# Tuning a nanobody against ribonuclease VapC

The target was ribonuclease VapC from Cyanobacteriota.

Target sequence: MTTAFRCVVDASVAIKQFIRDPLSEKTIELFALLVEPETEFLVPDLFYIEMANILWKYLRAGQLTARQVQEALTFLEGYPLWVFSTVPLMREAVNLGIAYNLTAYDGSYVALAKRLDAPLLTLDRKLFEALATSSLAVFWFDDFPIP

Starting nanobody, numbered sequentially along the chain: QVQLVESGGGLVQAGGSLRLSCAASGRTSGLNTMGWFRQAPGKEREIVGAISWRGGSTYYADSVRGRVTISRDYAQNTVYLQMNSLKPEDTAVYYCAATRSPFIDTLSPDSDDIYWGQGTQVTVSS

Every structure and every effect on binding described here was computed rather than measured.

## 1. p.Asn32Asp, p.Ser57Thr and p.Phe103Glu

Binder Asn32 rested against target Phe75, Ser57 grazed target Glu71 and Thr74, and Phe103 nestled among target Phe18, Leu64, Gln68 and Glu71. On this prediction, the three changes would make binding far weaker.

No reliable bound structure emerged, and the start remained the working design. Putting negative charges beside the target's aromatic rings and Glu71 was probably costly, though no single change could be blamed.

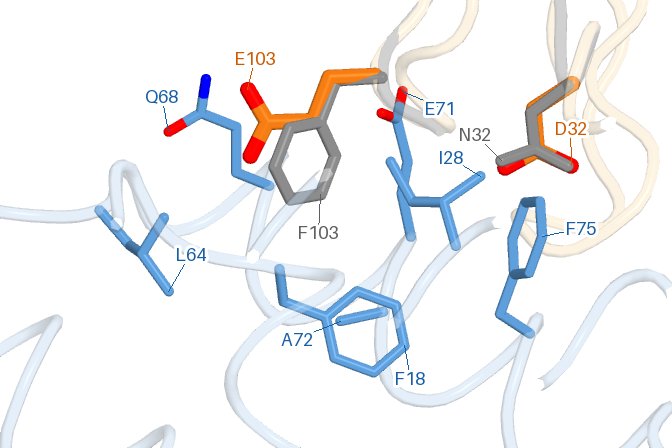
Changes p.Phe103Glu and p.Asn32Asp overlaid on the earlier pose near target Phe18, Glu71 and Phe75, with old side chains gray, new ones orange and target residues blue. The close-ups each come from a single predicted structure, whose polar contacts are dashed; only those that persist from model to model count as bonds in the text.

## 2. p.Gly30Arg

In the binder's CDR1 loop, Gly30 brushed target Ile28 and Ala32. With arginine there, predicted affinity fell steeply.

The variant could not be placed with confidence and was dropped. Arginine may have been too bulky so close to the target helix.

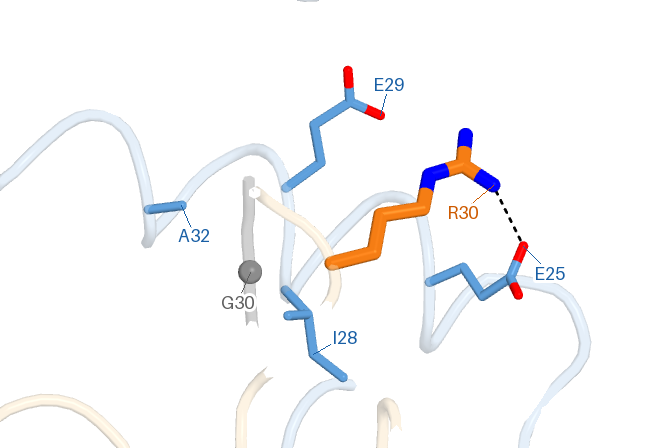
Change p.Gly30Arg beside target Glu25, Ile28, Glu29 and Ala32.

## 3. p.Ser29Thr and p.Gly30His

Binder Ser29 and Gly30 both lightly touched target Ala32, with Gly30 also reaching target Ile28. Applied to the working design, these changes were predicted to strongly disfavor binding.

The complex became uncertain, and neither was kept. Histidine's ring may have crowded the helix, but its effect was not separated from threonine's.

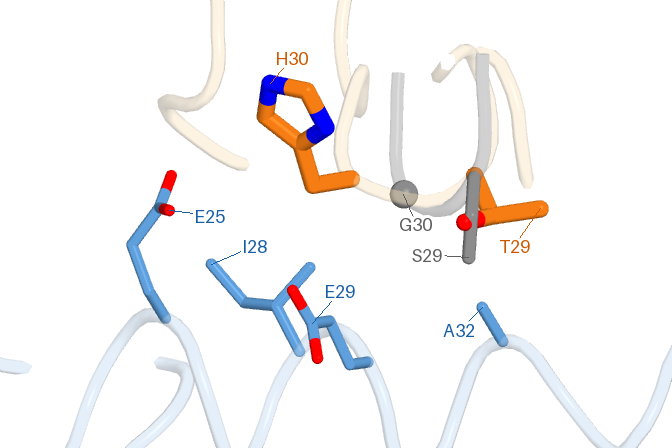
Changes p.Gly30His and p.Ser29Thr overlaid on the earlier pose near target Ile28 and Ala32.

## 4. p.Arg100Gly

In the binder's CDR3 loop, Arg100 lay against target Glu25 and formed a salt bridge with it. The glycine variant's modelled interaction was far weaker than the working design's.

No dependable pose remained, so arginine stayed. Glycine cannot pair with a charge as arginine does, which likely explained the loss; it may also have loosened the loop.

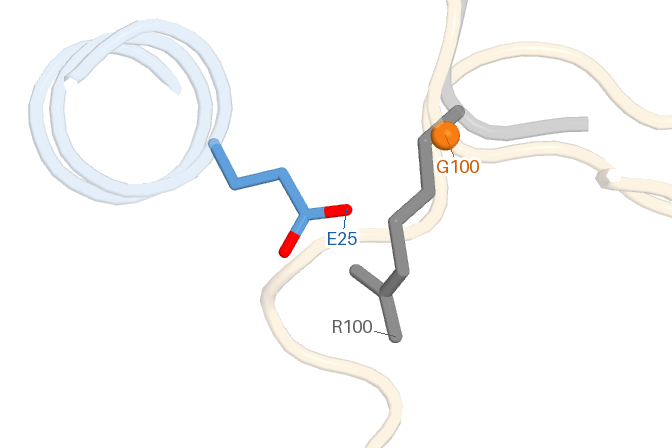
Change p.Arg100Gly opposite target Glu25.

## 5. p.Phe103Lys and p.Asp105Thr

Binder Phe103 sat against target Phe18, Leu64, Gln68 and Glu71, while Asp105 skimmed target Gln68. As computed, this pair would weaken binding severely.

The variant had no clear placement and was discarded. A charge at binder position 103 had again accompanied a loss, suggesting that this partly oily patch preferred a nonpolar partner.

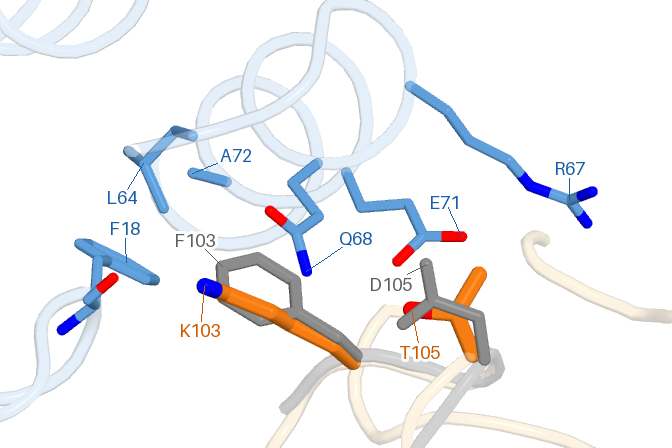
Changes p.Phe103Lys and p.Asp105Thr overlaid on the earlier pose near target Phe18, Leu64 and Gln68.

## 6. p.Arg54His and p.Arg100Gln

In the binder's CDR2 loop, Arg54 hydrogen-bonded to the backbone of target Leu34 and leaned on target Pro80. Binder Arg100 paired with target Glu25. Where both were replaced, expected affinity dropped sharply.

The binding arrangement was unresolved, and both arginines stayed. Neutral glutamine cannot form a salt bridge, a plausible cause, although histidine may have contributed.

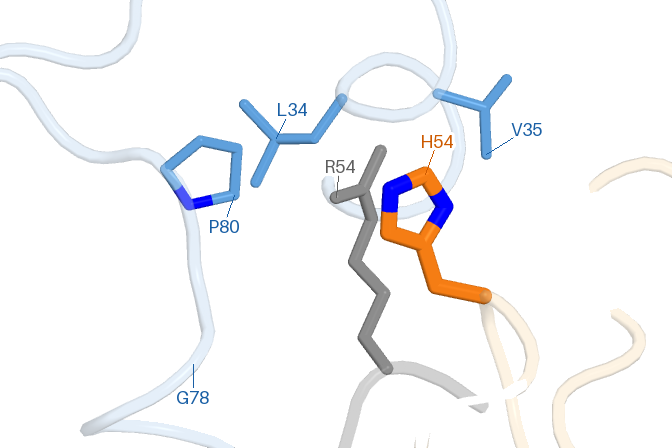
Change p.Arg54His near target Leu34 and Pro80.

## 7. p.Ser111Asn

Binder Ser111, in CDR3, had no lasting contact with the target. Applied to the working design, asparagine favored binding in the prediction.

It made no lasting contact either, so the contacts did not explain the gain. The change was carried forward.

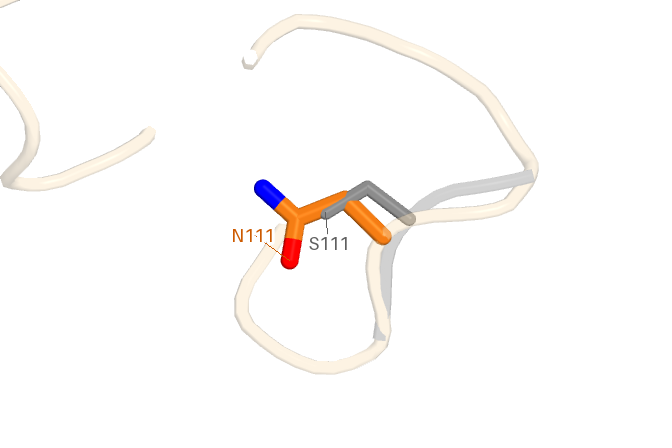
Change p.Ser111Asn, with no target residue near enough to draw.

## 8. p.Phe103Leu and p.Asp105Ser

Binder Phe103 still met target Phe18, Leu64, Gln68 and Glu71, and Asp105 now hydrogen-bonded to target Gln68. This variant's modelled interaction gained strength over the working design, and both changes were kept.

Leu103 traded target Leu64 for Ala72 and held the other contacts. Ser105 lay against target Arg67 and hydrogen-bonded to target Glu71 through both backbone and side chain. Elsewhere, binder Arg100 reached target Ile28, binder Pro102 met target Gln17, and binder Asp113 formed a salt bridge with target Arg20.

Leucine preserved a nonpolar surface, while serine removed a negative charge near target Glu71. Either or both could have helped.

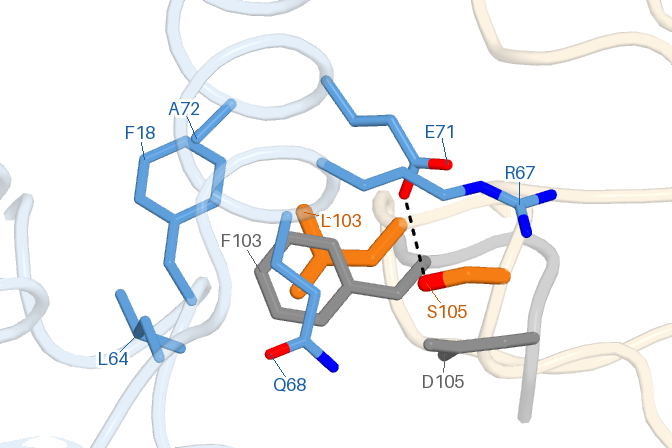
Changes p.Phe103Leu and p.Asp105Ser among target Phe18, Arg67, Gln68 and Glu71.

## 9. p.Arg27Leu and p.Pro102Thr

Binder Arg27 just reached target Glu29, whereas Pro102 fitted against target Gln17, Phe18 and Phe75. On this prediction, replacing both would make binding much weaker.

With no trustworthy pose, the variant was set aside. Proline's rigid, nonpolar ring probably suited the two aromatics, though losing arginine's charge near an acidic helix could also have mattered.

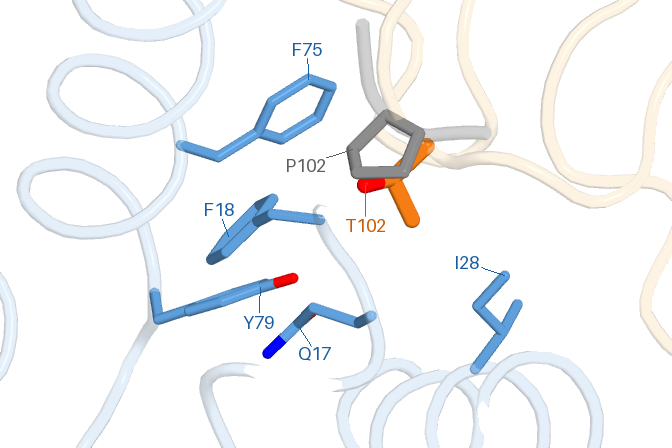
Change p.Pro102Thr beside target Gln17, Phe18 and Phe75.

## 10. p.Ser29Tyr and p.Ser52Lys

Binder Ser29 and Ser52 made glancing contact with target Ala32 and Phe75, respectively. With both changed, computed affinity plunged.

The nanobody's position was uncertain, and the working design stood. One or both larger side chains may have lacked room.

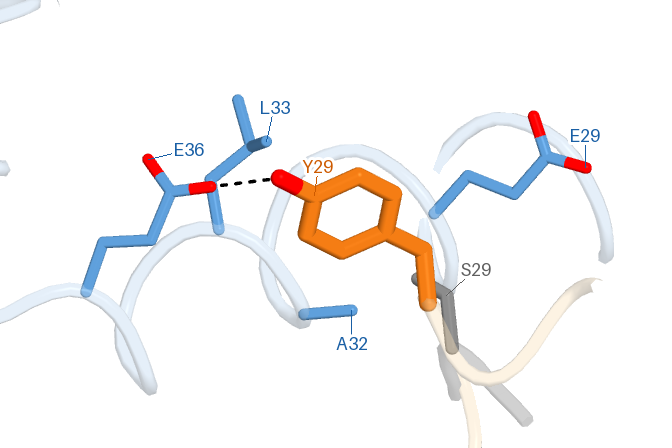
Change p.Ser29Tyr near target Ala32, Leu33 and Glu36.

## 11. p.Ser29Lys, p.Gly30Thr and p.Gly55Ile

These binder residues only brushed the target: Ser29 at target Ala32, Gly30 at target Ile28 and Ala32, and Gly55 at target Thr74 and Gly78. Together, the changes were predicted to favor binding, and all joined the working design.

Lys29 grazed target Ala32 and Glu36, Thr30 settled against target Ile28 and Glu29, and Ile55 covered target Thr74, Phe75, Gly78 and Tyr79. Binder Asn32 and Arg100 lost their packing against target Phe75 and Ile28, respectively. Filling thinly covered surfaces plausibly outweighed those losses, but no change was tested alone.

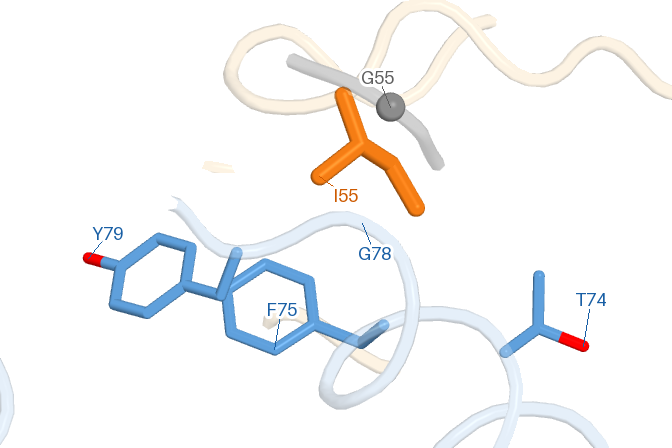
Change p.Gly55Ile beside target Thr74, Phe75, Gly78 and Tyr79.

## 12. p.Thr106Asp and p.Ile114Val

Binder Thr106 lightly touched target Gln68, while Ile114 had no persistent target contact. The variant's predicted interaction was stronger than the working design's, so both changes were adopted.

Asp106 hydrogen-bonded to target Gln68, Val114 still lacked a regular partner, and binder Ser105 stopped packing against target Arg67. Aspartate readily accepts a hydrogen bond from glutamine's amide, a possible explanation, although valine may have acted indirectly.

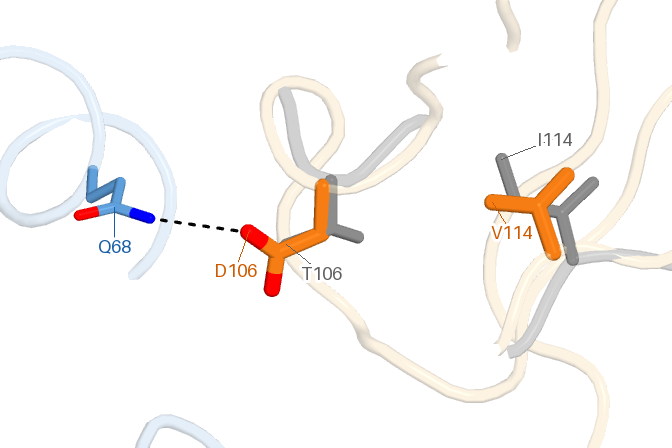
Changes p.Thr106Asp and p.Ile114Val with target Gln68.

## 13. p.Lys29Ile, p.Arg54Met and p.Leu103Lys

By now, binder Lys29 rested on target Ala32, Arg54 on target Phe75 and Tyr79, and Leu103 on target Phe18, Gln68, Glu71 and Ala72. As modelled, these changes would make binding far weaker.

No convincing complex formed, and none was kept. Lysine at binder position 103 was a likely contributor, echoing the earlier charged replacements, but all of those variants carried other changes too.

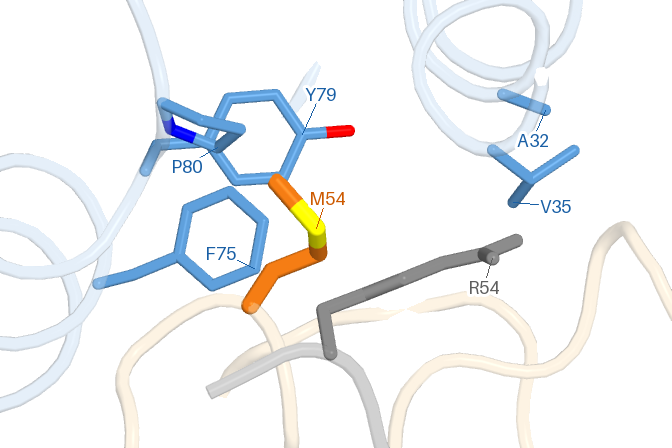
Change p.Arg54Met overlaid on the earlier pose near target Phe75 and Tyr79.

## 14. p.Asp112Pro

Binder Asp112 made no consistent target contact. Where proline replaced it, predicted affinity was roughly preserved.

Proline found no consistent partner either, suggesting a tolerant position. The working design kept aspartate.

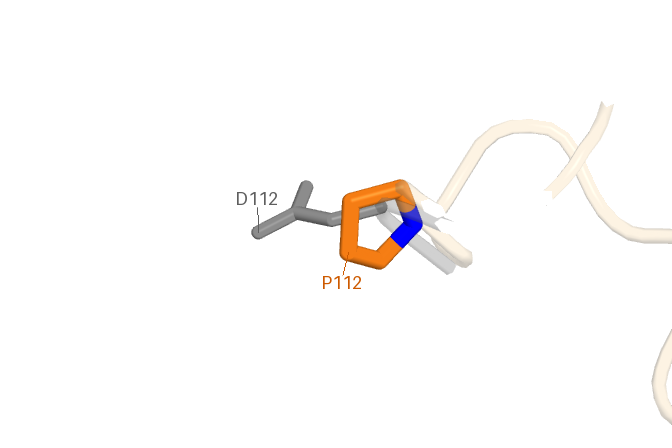
Change p.Asp112Pro, with no target residue within drawing range.

## 15. p.Ser101Met and p.Asp112Pro

Neither Ser101 nor Asp112 of the binder regularly touched the target. Applied to the working design, the pair disfavored binding in the prediction and was not adopted.

Met101 grazed target Arg20 and Ile28, Pro112 brushed target Arg20, and binder Asp106 lost its hydrogen bond to target Gln68. Since proline alone had been about neutral, methionine was the likelier cause, perhaps by shifting CDR3.

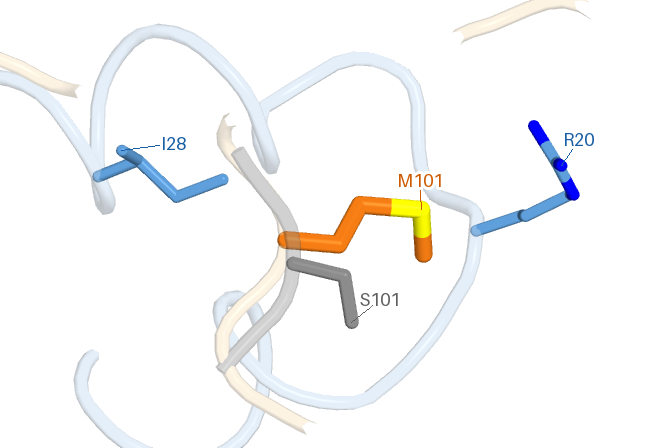
Change p.Ser101Met near target Arg20 and Ile28.

## The resulting design

The best design was variant 12, with a confidently modelled interface and far better predicted binding than the start. It carried p.Ser29Lys, p.Gly30Thr, p.Gly55Ile, p.Phe103Leu, p.Asp105Ser, p.Thr106Asp, p.Ser111Asn and p.Ile114Val.

Final sequence: QVQLVESGGGLVQAGGSLRLSCAASGRTKTLNTMGWFRQAPGKEREIVGAISWRIGSTYYADSVRGRVTISRDYAQNTVYLQMNSLKPEDTAVYYCAATRSPLISDLSPDNDDVYWGQGTQVTVSS

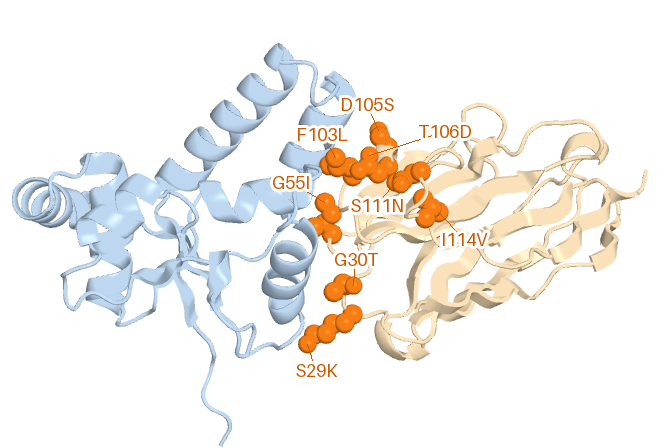
The whole final complex, with the target pale blue, the binder pale orange and side chains that differ from the start as orange spheres.

## What this target wants from a binder

The predictions favored nonpolar side chains over the target's aromatic surface: binder Pro102 and Leu103 around target Phe18, and binder Ile55, alongside Arg54, against target Phe75 and Tyr79. In CDR1, the favored combination placed a modest threonine at position 30 against target Ile28 and Glu29, with binder Lys29 on target Ala32.

Around that core, they favored matched polar partners. Binder Arg100 and Asp113 formed salt bridges with target Glu25 and Arg20, respectively. Binder Ser105 and the backbone of Ile104 hydrogen-bonded to target Glu71, and binder Asp106 to target Gln68.

The clearest things to avoid in the binder were arginine at 30 and glycine in place of Arg100, followed by methionine at 101. Charge at 103, loss of Pro102 and lysine at 52 also accompanied large predicted losses, though always in combination with other changes.